# Mutating a nanobody against Thermoanaerobacterium acylphosphatase

The target is acylphosphatase from Thermoanaerobacterium sp. RBIITD.

Target sequence: MMCVLAIININGIVKIEKKMCIRKGCIPTMKKMVHLKLTGYVQGVGLRYSVYRMACNLNITGYAKNLYDGSVEIVAEGDEENIKELIYYIKNGLRWAQVDNVEEKWEDYKGEYSNFDIR

Starting nanobody, numbered sequentially rather than by an antibody scheme: QVQLQESGGGLVQAGDSLRLSCTTSGSTYNIDKLGWFRQAPGEEREFGASILSDGITYYADSVKGRFTISRDNAKNTVYLQMNSLKAEDTAVYYCAARQRRSTTTSKFTIYWGQGTQVTVSS

Co-folded model of the target and the binder:
């Protein structure tokens, strides 16, 4: 069976619907979990709130927490491609934080979180 | 080294306006943004507003429409005009400057002022 992504044009806005079996429904959506440790100038600069807002927009659940060593811990569950977009944002899109390193530990999806929390 | 000195904090009533000032001095080469953060008691410091070297401004949702960031390059001063103040605006307000270490690197240093207290009573 051939998988096809549906392209929907609404008021000049092109939208890809993942509910359409012809284009989207034949490629499984992979749910994943990632554990991130961010180092650099990452605390006190609005990073956790920025991550929270992006995670909500991407339907990612989990948390962002300041650690005592000055790093930030992030746990993220959701669609693997959305988690990759969140990581890209963390590396490139933050306006005040300087993220020097991102440790990534990818794991199987566990479904442990119902929202994204700032701890 | 960049030095930042805030002024203009104080006690005001809800609905009042207040203008904060922050004077920058020292080695101010390659500062790509100036901004204001705030920290309420028992909370983490949060972003308030910023102004980029090209004049573009950004605001946190909680202050958008009420606060205006601006600068006067002749005085090396950045301002935060705060209108329609609310009790939840009570915080220590910090001026911040972000300096890129070189035009060819993504590395930067953030300098902070000492903070100025703003208290909004009902």
């Amino acid at each position: 069976m051939m998988c096809v992504l549906a392209i929907i044009n609404i008021n000049g806005i092109v939208k890809i619907e993942k509910k359409m079996c012809i284009r989207k429904g034949c490629i499984p959506t992979m749910k994943k979990m990632v554990h991130l440790k961010l180092t650099g100038y990452v605390q006190g600069v609005g990073l956790r709130y920025s991550v929270y807002r992006m995670a909500c927009n991407l339907n990612i659940t989990g948390y962002a927490k300041n650690l005592y060593d000055g790093s930030v811990e992030i746990v993220a569950e959701g669609d693997e491609e959305n988690i990759k977009e969140l990581i890209y944002y963390i590396k490139n899109g933050l306006r005040w934080a300087q993220v020097d390193n991102v440790e990534e530990k990818w794991e199987d999806y566990k479904g442990e979180y119902s929202n994204f929390d700032i701890r | 080294q960049v030095q930042l000195q805030e002024s203009g904090g104080g006690l005001v009533q809800a609905g009042d306006s207040l203008r904060l000032s922050c004077t920058t001095s020292g080695s101010t080469y390659n500062i790509d943004k100036l901004g204001w953060f705030r920290q309420a008691p028992g909370e983490e410091r949060e972003f308030g507003a910023s102004i980029l070297s090209d004049g573009i401004t950004y605001y946190a949702d909680s202050v958008k429409g009420r606060f205006t960031i601006s600068r006067d390059n002749a005085k090396n001063t950045v301002y935060l005009q705060m209108n329609s103040l609310k009790a939840e605006d009570t915080a220590v307000y910090y001026c911040a400057a972000r300096q890129r270490r070189s035009t060819t690197t993504s590395k930067f240093t953030i300098y902070w002022g000492q903070g100025t207290q703003v208290t909004v009573s009902s």

All structures and binding effects here are computed, not measured, and may be mistaken.

## K33L

K33L, in CDR1, ranks higher than the starting nanobody. The lysine hydrogen-bonds to the backbone of target R95 and rests against target W96. Leucine gives up the hydrogen bond but lies against both residues. A nonpolar side chain plausibly suits the indole ring and the arginine's hydrocarbon stem, and it removes a positive charge from beside R95.

Elsewhere, binder E44 gains a hydrogen bond and packing with target G44, binder D61 gains a hydrogen bond to target Y49, and binder R98 stops packing against W96. This candidate becomes the parent sequence.

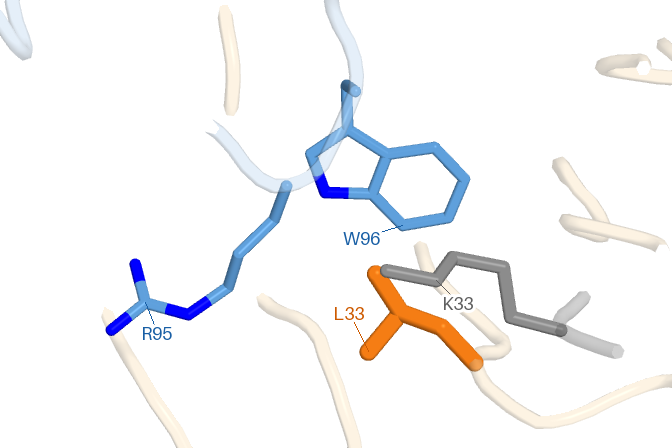
K33L beside target R95 and W96, with the old side chain in gray, the new one in orange and target residues in blue. Throughout, dashed lines are the polar contacts of just the one model drawn; the discussion ignores those that don't recur across predictions.

## I110M

With I110M in CDR3, the modelled interface deteriorates sharply. Isoleucine packs against target Y41 and W96, and methionine keeps both while also reaching target V45. The contacts do not explain the decline, but they show that touching more of the target need not improve a design. I110 stays.

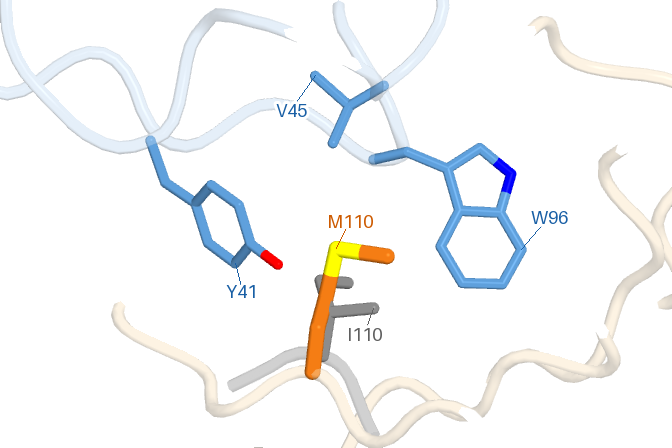
I110M with target Y41, V45 and W96.

## G35D

The CDR1 mutation G35D is strongly disfavored by the calculation. Glycine only grazes target W96, and the aspartate candidate yields no reliable binding arrangement, so its contacts cannot be read. A likely difficulty is that a carboxylate needs both room and polar partners, and the space beside the tryptophan may offer neither. The glycine is retained.

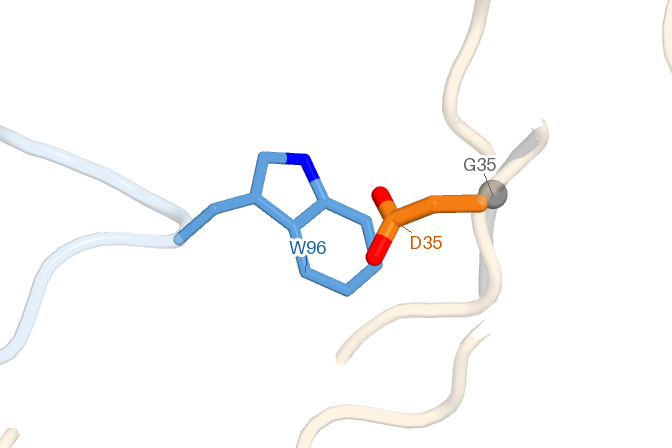
G35D near target W96, with the variant laid onto the earlier design's pose.

## S50W + F108W

S50W in CDR2 together with F108W in CDR3 ranks lower than the parent sequence. Where S50 contacts target W96, W50 contacts R95 as well. F108 lies along target W96, A97 and Q98, whereas W108 merely brushes Q98.

The surroundings also shift. Binder F47 moves from W96 to target Y49, which binder A60 now touches too. Binder Y58 loses its packing on R95, binder D61 loses its hydrogen bond to Y49, and binder R98 comes close to the similarly charged R95. Two bulky rings may be hard to accommodate around this target loop, although their effects cannot be separated. Neither is kept.

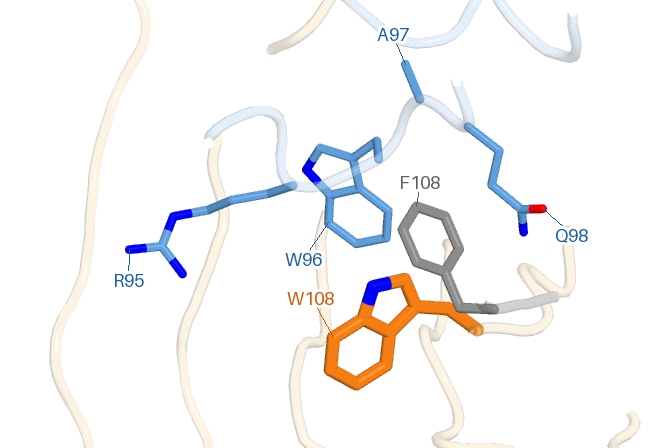
F108W with target R95, W96, A97 and Q98.

## L34R + I110R

Combining L34R in CDR1 with I110R in CDR3 leaves the ranking about level. Position 34 has only marginal contact with target W96 as either residue. R110 preserves the packing on target Y41 and W96 and adds a hydrogen bond to the W96 backbone, while binder F108 loses its packing on target Q98.

The gain and loss may offset each other. Since arginine is accommodated here, at least alongside L34R, length alone seems a poor explanation for the methionine result. The parent sequence is unchanged.

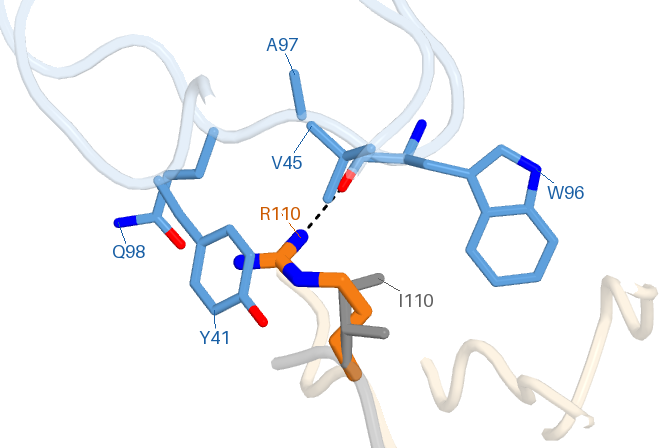
I110R among target Y41, V45, W96, A97 and Q98.

## Y58Q

Y58Q, in CDR2, makes little difference to predicted binding. Tyrosine both hydrogen-bonds to target R95 and packs against it, and glutamine keeps only the hydrogen bond. This suggests that the aromatic ring is dispensable when a polar partner for the arginine remains. The mutation is not adopted.

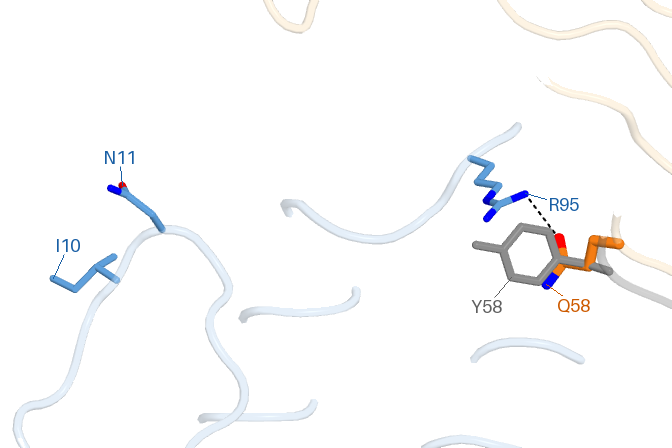
Y58Q with target I10, N11 and R95.

## A96V

A96V, in CDR3, is predicted to weaken binding substantially. Alanine and valine both sit against target W96. In the candidate, binder R98 regains packing on that tryptophan, while binder F108 loses its packing on target Q98.

These modest changes do not clearly account for so large a drop. One possibility is that alanine's methyl group already fills the available space, so that a branched side chain nudges the indole or its neighbors out of place. Alanine remains.

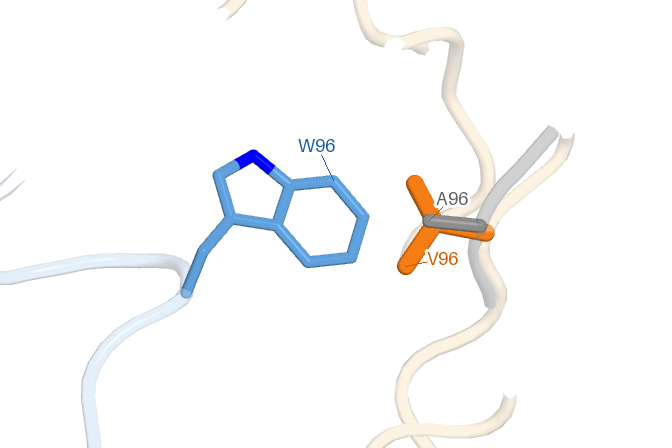
A96V against target W96.

## L52F + I110V

The calculation favors L52F in CDR2 paired with I110V in CDR3. L52 has no consistent contact with the target, but F52 reaches target R95. An aromatic face is a natural partner for arginine, whose flat, charged end can stack on a ring. Meanwhile the shorter V110 gives up target Y41 and keeps W96.

The new R95 contact is an appealing explanation, but neither mutation is tested alone, so the improvement belongs to the pair. Both enter the parent sequence.

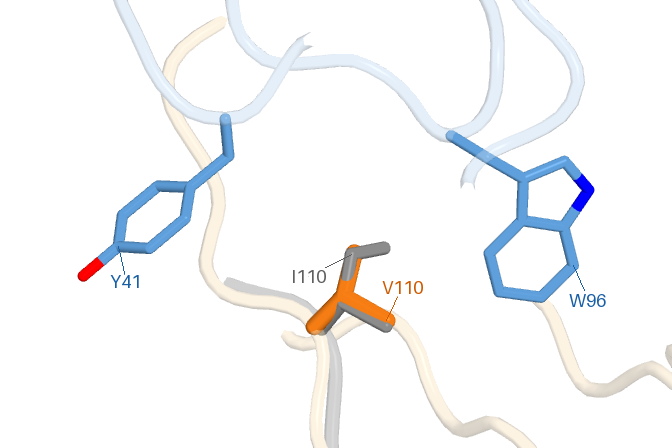
I110V with target Y41 and W96.

## F108V

The CDR3 candidate F108V ranks far lower. Phenylalanine spans target W96, A97 and Q98, whereas valine loses W96 and only skims the other two. Farther away, binder E44 loses its hydrogen bond and packing with target G44, and binder D61 loses its hydrogen bond to target Y49.

The phenyl ring may help seat the whole nanobody. Tryptophan also lost most of this contact in the earlier double mutant, which suggests that the site needs a particular shape rather than simply a hydrophobic residue. F108 is kept.

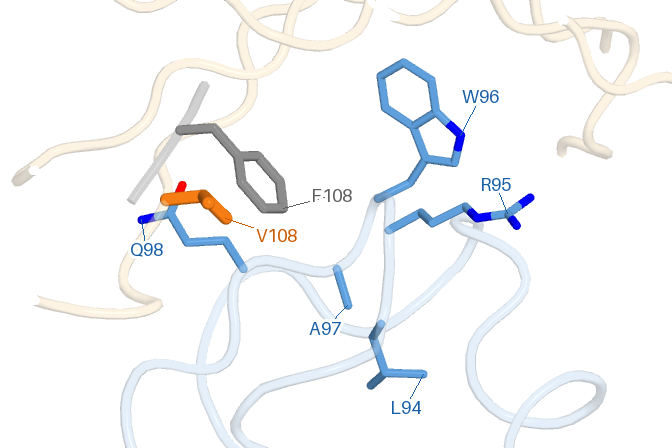
F108V alongside target L94, R95, W96, A97 and Q98.

## Y58D

With Y58D in CDR2, the modelled interface improves. In the current parent sequence, tyrosine packs against target R95. Aspartate instead forms salt bridges with both R95 and target R53, linking an arginine on the loop to one on a helix. Binder F47 and A60 gain packing on target Y49, while binder F108 loses its contact with target A97.

Neutral glutamine brought no gain here in an earlier background, so the negative charge is the likely advantage. D58 is carried forward.

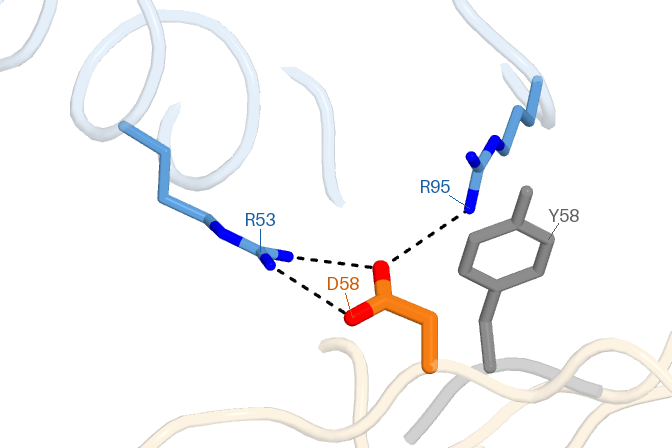
Y58D with target R53 and R95.

## S102G + K107R

S102G + K107R, both in CDR3, ranks about the same as the parent sequence. Neither position engages the target consistently before or after mutation. Glycine allows more backbone flexibility and arginine preserves the positive charge, but neither supplies a new interaction. Both mutations are set aside.

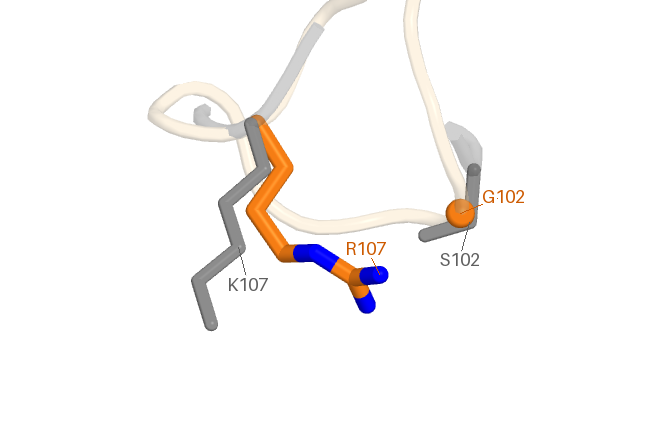
S102G and K107R, with no target residue close enough to be drawn.

## D54N + K107R

The calculation is essentially indifferent to D54N in CDR2 combined with K107R in CDR3. Old and new residues alike lack a lasting target contact. Removing the negative charge at 54 appears to matter little, in contrast to adding one at 58, where target arginines are within reach. The parent sequence stands.

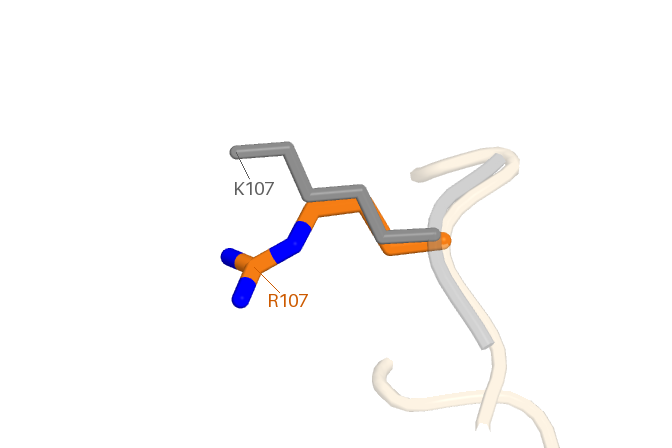
K107R, with no target residue near enough to be shown.

## S106R + K107R

Predicted binding hardly moves with the adjacent CDR3 mutations S106R + K107R. Position 106 makes no regular target contact as serine or arginine, and position 107 goes from none to a glancing contact with target Q98. The added positive charge apparently finds no partner, and the pair is not retained.

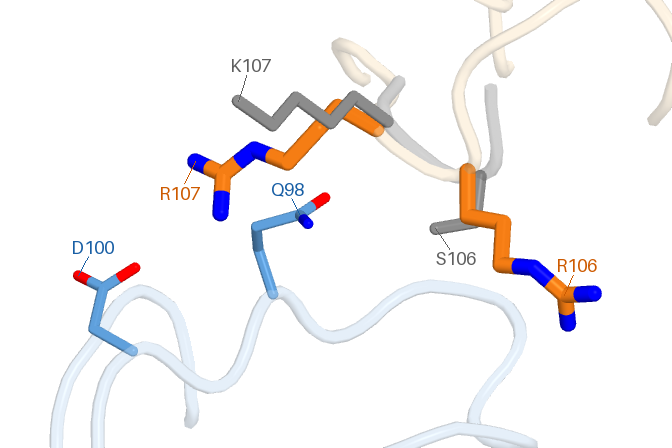
S106R and K107R near target Q98 and D100, with the old binder laid onto the new pose.

## R98K

R98K, in CDR3, is disfavored by the calculation. Lysine keeps the arginine's hydrogen bond to the backbone of target R95 and adds packing on R95 and W96. Binder F108 also gains packing on target A97 and a backbone hydrogen bond to target Q98.

These gains leave the lower rank unexplained. Arginine's broad guanidinium group may offer better hydrogen-bond geometry or support the CDR3 conformation, but that is conjecture. R98 stays.

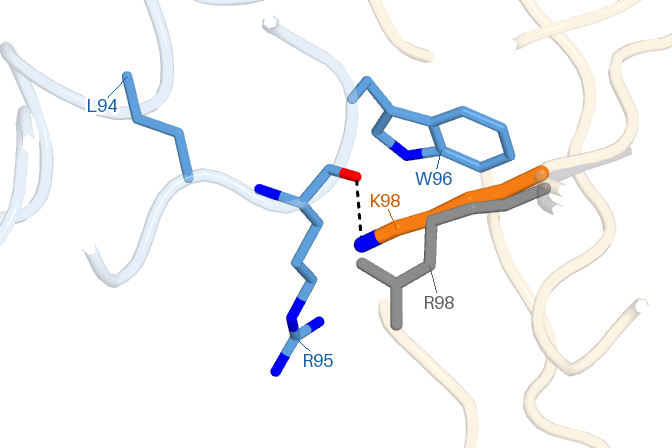
R98K beside target L94, R95 and W96.

## R101P + K107R

R101P + K107R, both in CDR3, leaves the modelled interface about as favorable as before. Position 101 has no persistent target contact as arginine or proline. R107 forms a salt bridge with target D100 that K107 lacks in the parent sequence, and binder F108 gains packing on target R95.

A peripheral salt bridge may contribute little because water competes for both charges, or the proline may offset a benefit. Neither mutation is carried forward.

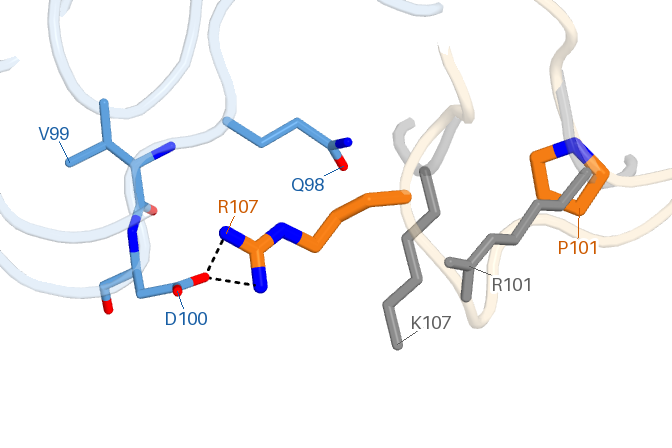
R101P and K107R near target Q98, V99 and D100, with the old binder laid onto the new pose.

## The resulting nanobody

The best design overall is K33L + L52F + Y58D + I110V. It ranks far higher than the starting nanobody, and its interface is predicted with confidence.

Final sequence: QVQLQESGGGLVQAGDSLRLSCTTSGSTYNIDLLGWFRQAPGEEREFGASIFSDGITDYADSVKGRFTISRDNAKNTVYLQMNSLKAEDTAVYYCAARQRRSTTTSKFTVYWGQGTQVTVSS

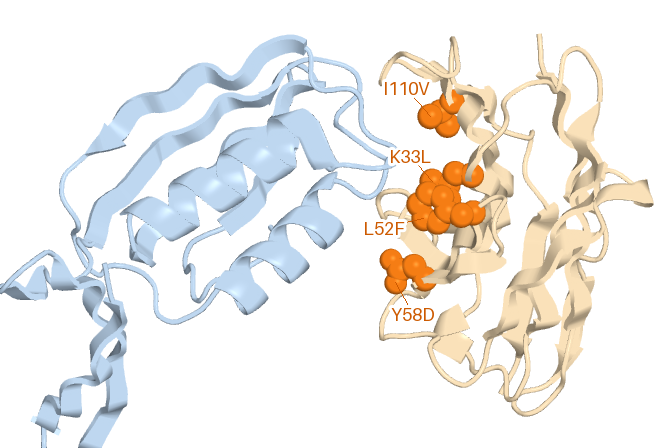
The whole final complex, with the target in pale blue, the binder in pale orange and side chains that differ from the start as orange spheres.

## What the predictions favor against this target

The modelled interface centers on target W96 and R95. The predictions favor a close-fitting nonpolar surround for W96, made of binder L33, F37, A96, F108 and V110. Leucine is preferred to lysine at 33, phenylalanine suits 108, and 35 and 96 do best staying small. Valine at 110 is supported only together with F52.

Target R95 accepts several kinds of partner: packing from binder L33 and F52, a hydrogen bond to its backbone from binder R98, and a negative charge at 58 that also reaches target R53.

The framework supplies the rest. Binder E44 pairs with target R48 and hydrogen-bonds to N66, binder E44 and R45 engage target G44, and binder F37 touches target V45. Binder F47, A60 and D61 meet target Y49. These framework positions are not mutated, so their preferences remain untested.

The calculations argue against G35D, A96V, F108V and I110M most strongly, and also against R98K and the S50W + F108W pair. The substitutions tried at binder positions 54, 101, 102, 106 and 107 offer no clear predicted gain. Fit around W96 and charge matched to the target's arginines appear to matter more than simply adding contacts.